# Side-Chain Recognition Between a Minibinder and Cytosine Deaminase

The target was cytosine deaminase.

Target sequence: MAILSDMDAFGVRVAYQQAKKSYDEGGIPIGSCIVHTTSRGVEVLGQGHNSRVQKSSATLHGEISALEDAGRLKAEVYRGATIYTTLSPCIMCTGAILLYKIPRVVIAENRNFVGGEELLRKNGVEVVVLDDDQCKELMGRFIKERPNIWYEDIGENVPNA

Starting minibinder sequence: GLSEDEKRFKDFMEKYKELFAAIREFAEKNVERVGTPEGKEEVKKEFQKLLEEYAKKLEPEAREAFIKNMEIYENAFMDNIEYLYEKIKEAQ

This is the structural model for those sequences.
Amino acid sequence: MAILSDMDAFGVRVAYQQAKKSYDEGGIPIGSCIVHTTSRGVEVLGQGHNSRVQKSSATLHGEISALEDAGRLKAEVYRGATIYTTLSPCIMCTGAILLYKIPRVVIAENRNFVGGEELLRKNGVEVVVLDDDQCKELMGRFIKERPNIWYEDIGENVPNA
Amino acid sequence: GLSEDEKRFKDFMEKYKELFAAIREFAEKNVERVGTPEGKEEVKKEFQKLLEEYAKKLEPEAREAFIKNMEIYENAFMDNIEYLYEKIKEAQ
Repeated sequence: MAILSDMDAFGVRVAYQQAKKSYDEGGIPIGSCIVHTTSRGVEVLGQGHNSRVQKSSATLHGEISALEDAGRLKAEVYRGATIYTTLSPCIMCTGAILLYKIPRVVIAENRNFVGGEELLRKNGVEVVVLDDDQCKELMGRFIKERPNIWYEDIGENVPNA
Repeated sequence: GLSEDEKRFKDFMEKYKELFAAIREFAEKNVERVGTPEGKEEVKKEFQKLLEEYAKKLEPEAREAFIKNMEIYENAFMDNIEYLYEKIKEAQ
């Protein structure tokens, strides 16, 4: 059970709050945040959740929503950032991370889904997976309750019902 | 030797490790108190004071950034300690 004990635990808790907010709204409970760390400070640059349901969006996964919330940033800012996300990023979001050369991704859990972790590592991104119980429980619950919405979000149909 | 920027980063990270150790200790001592609405409010106020005290230890630029994020820290902490409380009660 995670207590706020370091920066990664903090980042995952912020991402989880976005996932919980999405779930309470009836959406896909995947949350993300972007944290910029320098010798002079730590700043949450942006945060967001999957908004497929809320905004009828094909692209606003948690990571993309967090990037949109952060806004237009210069290249060097992304290079000092870590993305925290509650679930392994899909190939679309992996592409965004690579595009901006974000050097570090912390993933709360990859038991409910594994996305582009290997591609990230092959391209020099540091990938940390924490196996967080809260995030696993919330996403697992949603998949059982709304499998059609979940499979739709990754471009699939619900397996043989 | 380390450059001046490397020394500042190392010192900054040490202060953040101290903060998170203090947060862990605070949570362990206070988790049972969040079982009531009154206890939740007391813990929230005390946690806010913990954050304010640590902000005083930071250099001005780091302090400003930390203060900007204090509500985020508070919300993340309260959600986490309430979850910890529920798991403790489930195990009893």

All structures and effects described here were computed, and none was confirmed by experiment.

## The target's N-terminal segment and R40 loop

The first mutant was F20N/E61K. In binder helix 1, F20 lay against target L4, S5, D6, M7 and F10, while E61 in helix 3 touched target R40. The pair was predicted to impair binding severely, and the starting design remained the current lead. No reliable bound arrangement emerged. Both the loss of a buried ring and a positive charge beside R40 could have contributed.

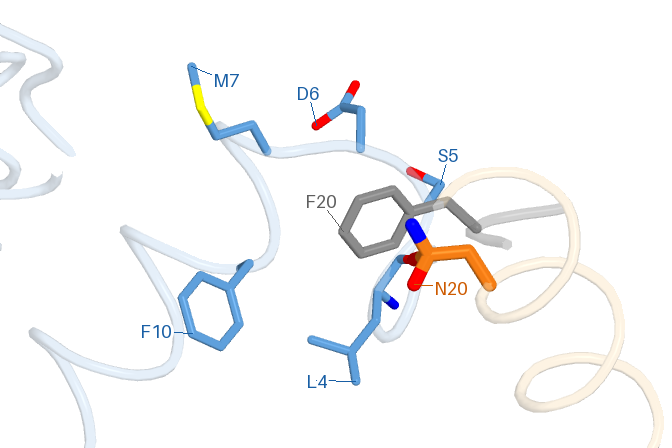
F20N is shown with target L4, S5, D6, M7 and F10, with the old side chain gray, the new one orange and target residues blue. The close-ups each come from a single predicted structure, whose polar contacts are dashed; the text counts only contacts that most of the models share.

A65K altered a helix 3 alanine that only grazed target G41 and V42. Predicted binding improved, and this mutant became the current lead. The lysine rested against G41, and binder F12 gained contact with target S39. The longer side chain probably covered loop surface that a methyl group could hardly reach.

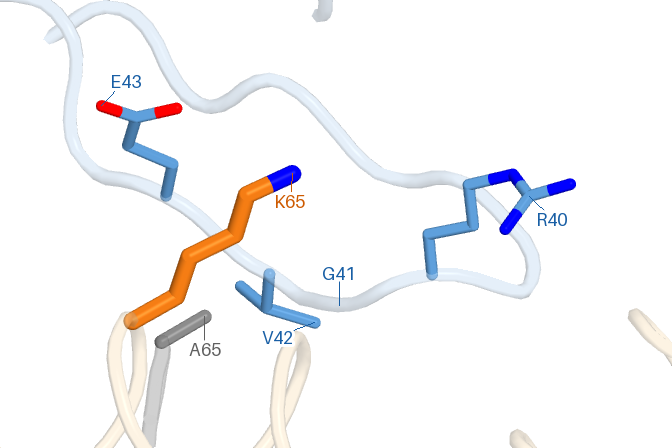
A65K is shown beside target R40, G41, V42 and E43.

K65W then replaced the lysine lying against target G41. It was predicted to impair binding greatly, so lysine stayed. Tryptophan touched target R40 as well as G41, but binder F12 lost target S39. A rigid indole may have fitted this loop less easily than a flexible chain, and it also removed a positive charge near target E43.

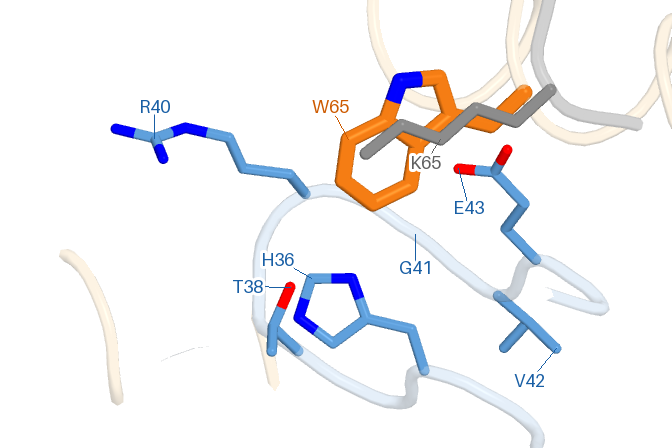
K65W is shown with target H36, T38 and R40 through E43.

## Helix 3 and the surface around target F10

D79G/L84V changed two helix 3 residues: D79, which touched target Q17, and L84, which met target M1 and I3. The mutant was predicted to improve binding, and both substitutions were carried forward. G79 scarcely reached Q17, and V84 retained only M1. Binder K65 gained contact with target E43, as did binder A76 with target V14, while hydrogen bonds from binder N69 to the target V42 backbone and from the binder N75 backbone to Q17 disappeared. Smaller residues may have let the helix settle differently, though neither substitution could be credited alone.

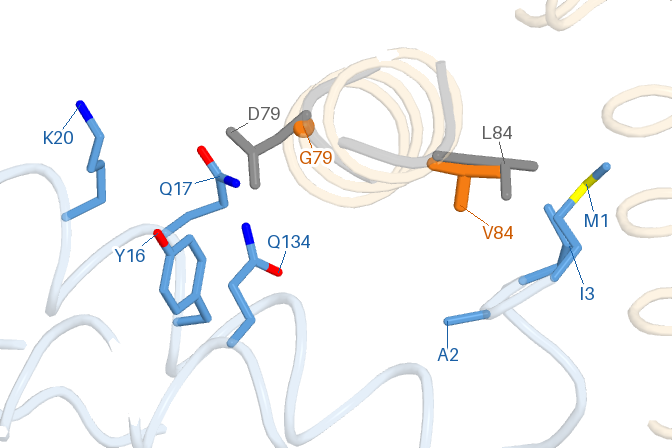
D79G/L84V is shown with target residues including M1, I3, Q17 and Q134.

N69H/A76L involved the middle of the same helix. Binder N69 lay against target V44 and hydrogen-bonded to its backbone, and A76 touched target R13 and V14. Modelled binding was strongly impaired, and the pair was dropped. H69 contacted target E43 and V44 without that hydrogen bond, while L76 reached target F10, R13, V14 and Q17. Binder I72 exchanged V14 for F10, binder K65 lost E43, and binder F77 lost target L4. Leucine may have wedged the helices apart, although the missing hydrogen bond was another possible cause.

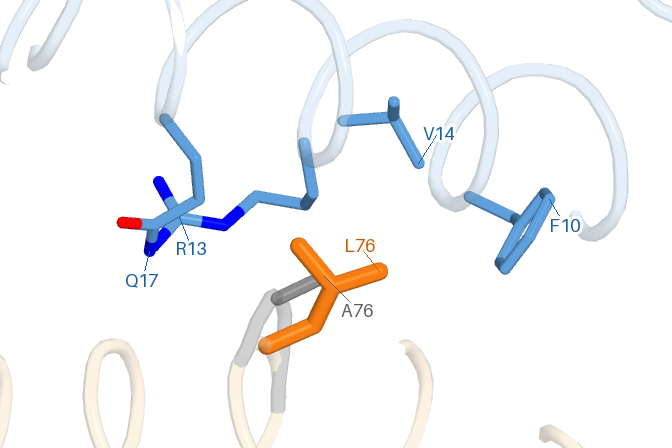
A76L is shown facing target F10, R13, V14 and Q17.

In F20R/Y83Q, the replaced rings had contacted target S5, D6, M7 and F10 from position 20, and target Q134 from position 83. This combination was predicted to impair binding severely and was not retained. The binder could not be placed with confidence. As with F20N, a polar residue probably suited the surface around M7 and F10 poorly, but a second substitution again clouded the interpretation.

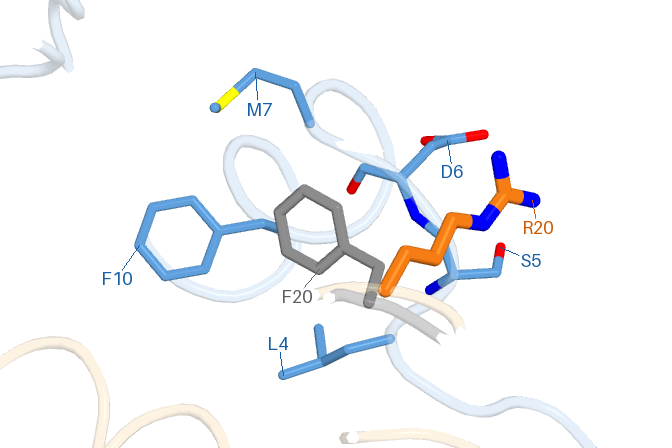
F20R is shown laid onto the earlier design's pose, beside target L4, S5, D6, M7 and F10.

## The target loop from T37 to V42

F9K/F12H exchanged two phenylalanines in helix 1. Binder F9 touched target T37 and T38, and F12 lay along target S39, G41 and V42. Predicted binding was essentially unchanged, so the current lead stood. K9 met T37 and S39, while H12 touched target R40 and hydrogen-bonded to the S39 backbone. The new polar interaction may have offset the loss of nonpolar contact.

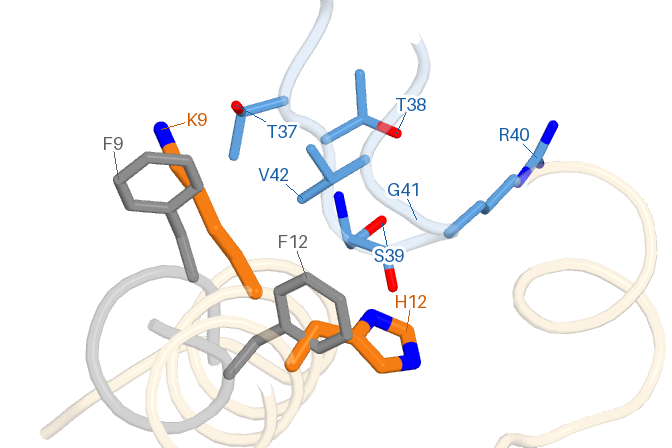
F9K/F12H is shown along target residues T37 through V42.

A62L enlarged a helix 3 residue whose backbone was hydrogen-bonded to that of target R40. The substitution was predicted to impair binding, and alanine was kept. Leucine merely brushed target R40 and G41, and the backbone bond was gone, along with the contacts of binder E61 with R40 and binder K65 with target E43. A small side chain probably allowed the two main chains to approach closely.

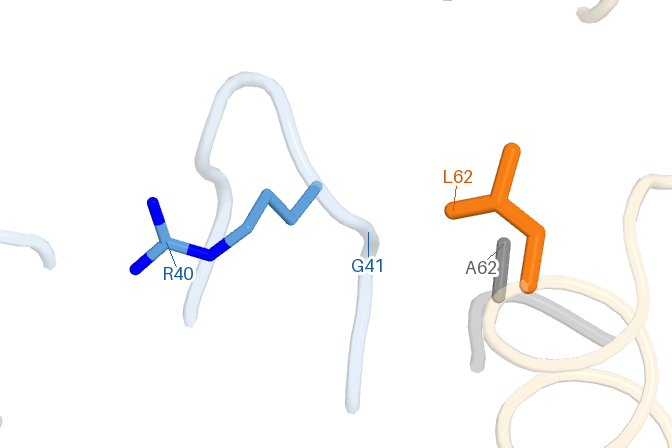
A62L is shown next to target R40 and G41.

F12K/A76F affected both helices, with binder F12 lying on target S39, G41 and V42 and binder A76 on target R13 and V14. A large impairment of binding was predicted, and neither substitution was kept. There was no dependable model of the complex. Both mutants that enlarged position 76 had fared badly, suggesting limited room there, but neither isolated that change. Lysine near target R40 could also have been unfavorable.

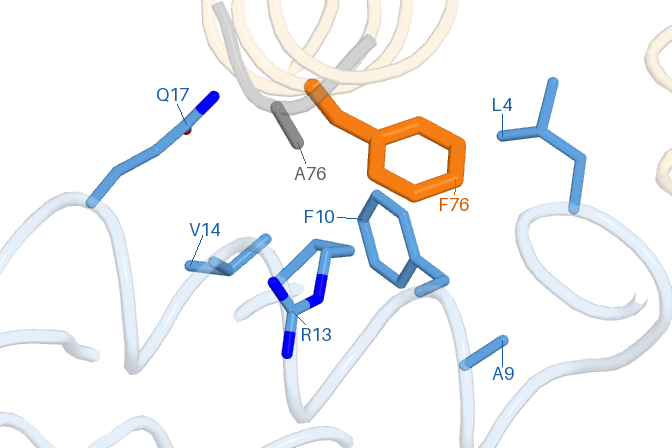
A76F is shown among target L4, A9, F10, R13, V14 and Q17.

## The target surface from L4 to Q17

F20I changed only the ring that covered target S5, D6, M7 and F10. It impaired predicted binding, so phenylalanine remained. Isoleucine kept contact with S5 alone, and binder F9 lost target T37. Hydrophobicity was apparently insufficient, since the shorter, branched side chain did not span the same surface.

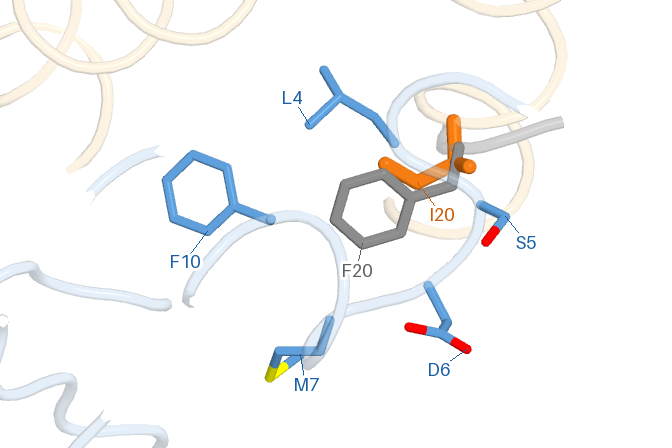
F20I is shown with target L4, S5, D6, M7 and F10.

N75D introduced a negative charge at a helix 3 position in marginal contact with target Q17. Binding was predicted to stay about the same, and the substitution was not adopted. Aspartate made equally little contact with Q17, so the position was probably too peripheral for this change to matter.

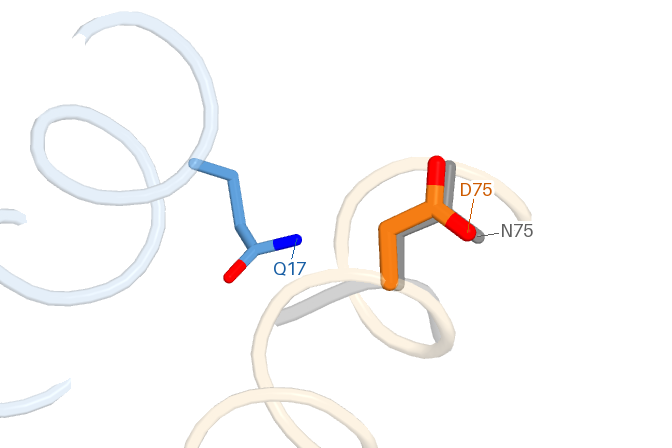
N75D is shown near target Q17.

F20G removed the side chain that lay across target S5, D6, M7 and F10. Computed binding was greatly impaired, leaving the current lead in place. Glycine only skimmed target L4 and S5, binder Y16 lost target V42, and binder F77 lost L4. A new salt bridge between binder D5 and target R40 did not compensate. The order of phenylalanine, isoleucine and glycine suggested that this site rewarded broad nonpolar coverage.

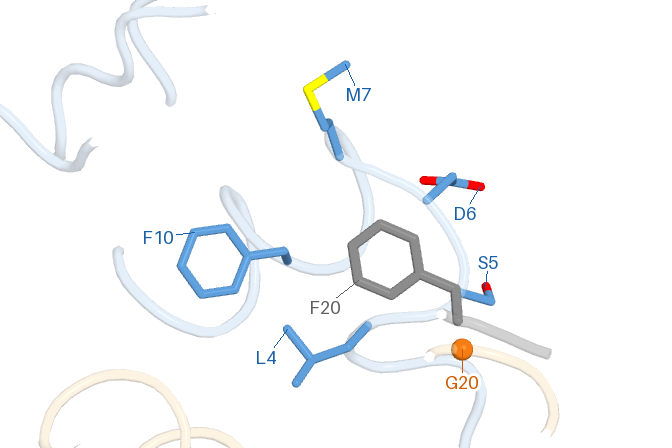
F20G is shown beside target L4, S5, D6, M7 and F10.

## Helix 1 beside target S39

F12L put an aliphatic side chain where the ring had met target S39, G41 and V42. It was predicted to improve binding greatly, and the mutant became the current lead. Leucine itself touched only G41, but binder D5 gained a hydrogen bond to S39 and binder M13 reached target T37. A compact nonpolar residue may have let the surrounding helix fit the loop more closely, so that the benefit arose through its neighbors.

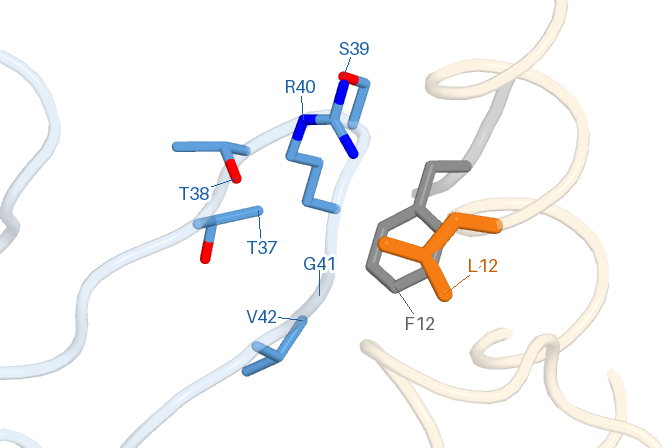
F12L is shown along target residues T37 through V42.

F9Y added a hydroxyl to the ring resting on target T37, T38 and S39. The prediction showed no appreciable change in binding, and F9 was retained. Tyrosine touched the same residues, and its hydroxyl apparently found no useful partner.

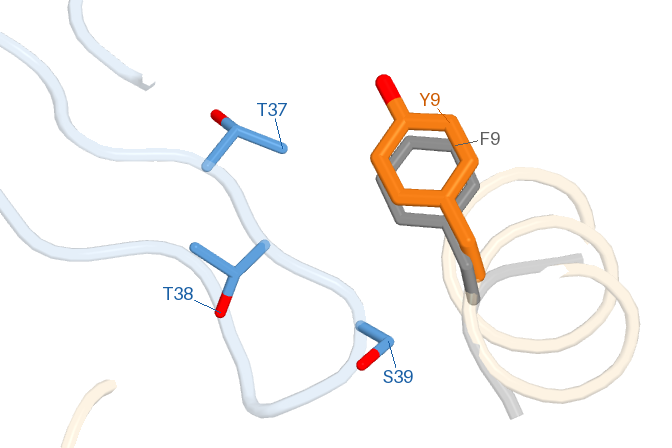
F9Y is shown with target T37, T38 and S39.

## The patch around target F10 and V14

I72V shortened a helix 3 residue in contact with target V14 and V44. Predicted binding remained much the same, and isoleucine stayed. Valine kept V14 but lost V44, while binder N80 gained a hydrogen bond to the target L4 backbone. The loss and gain may have roughly balanced.

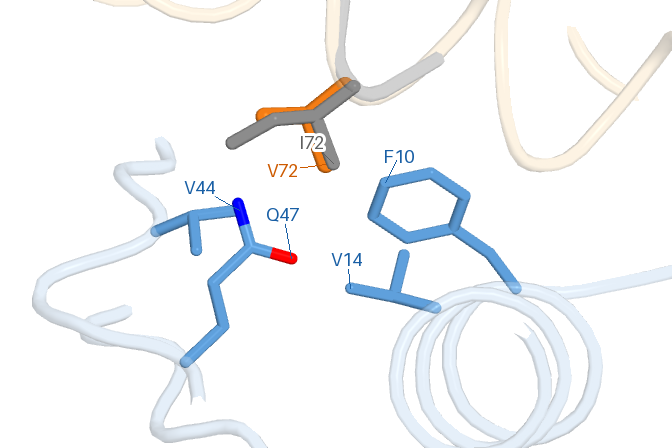
I72V is shown among target F10, V14, V44 and Q47.

Y73W enlarged the neighboring aromatic residue, which leaned on target F10. An improvement in binding was predicted, and the substitution entered the current lead. Tryptophan maintained the F10 contact, binder I72 also reached F10, and binder N80 hydrogen-bonded to the target L4 backbone, although binder A76 lost target V14. The broader indole probably helped enclose F10 in a nonpolar cluster.

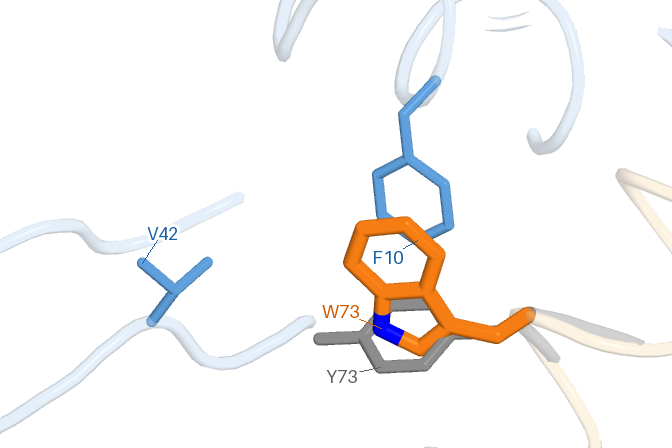
Y73W is shown with target F10 and V42.

R24W replaced a helix 1 arginine that made only glancing contact with target I3. It was predicted to impair binding severely and was discarded. The binder adopted a different orientation, with W24 against target F10, R13, V14 and Q17. The added aromatic group may have competed for the patch otherwise occupied by helix 3, producing a poorer overall fit.

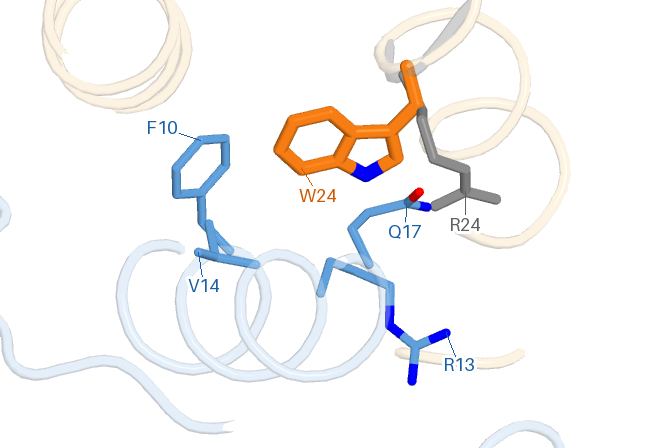
R24W is shown with the old binder laid onto the new pose, beside target F10, R13, V14 and Q17.

## The interface as a whole

The best design in the series carried F12L/A65K/Y73W/D79G/L84V, which together were predicted to improve binding greatly over the start. Its interface was modelled with confidence.

Final minibinder sequence: GLSEDEKRFKDLMEKYKELFAAIREFAEKNVERVGTPEGKEEVKKEFQKLLEEYAKKLEPEAREKFIKNMEIWENAFMGNIEYVYEKIKEAQ

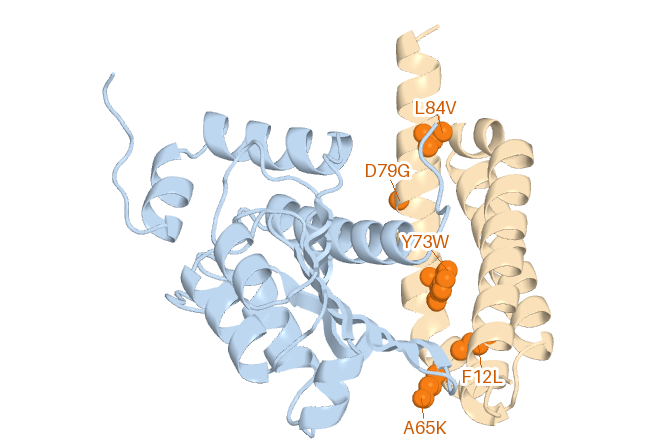
The final complex is shown with the target pale blue, the binder pale orange and the side chains that differ from the start as orange spheres.

The predictions favored broad aromatic side chains around target F10. Binder F20 covered target L4 through M7 as well as F10, and W73 met F10 from helix 3, beside an aliphatic position 72 that accepted isoleucine or valine. Along the target's T37 to V42 loop, they favored leucine at binder position 12, a small alanine at 62 and a flexible lysine at 65. Glycine at 79 and valine at 84 were favored as a pair, while positions 9 and 75 tolerated the substitutions tried.

Polar contacts completed the modelled interface. Binder A62, N69 and N80 hydrogen-bonded to the target backbone at R40, V44 and L4, respectively, and binder K68 and K87 formed salt bridges with target E43 and E137. Of these binder positions, only 62 was varied alone.

The predictions disfavored shrinking binder F20, placing leucine at 62, and placing tryptophan at 65 or 24. Polar residues at 20 and bulky ones at 76 also appeared unfavorable, although that evidence came only from paired substitutions.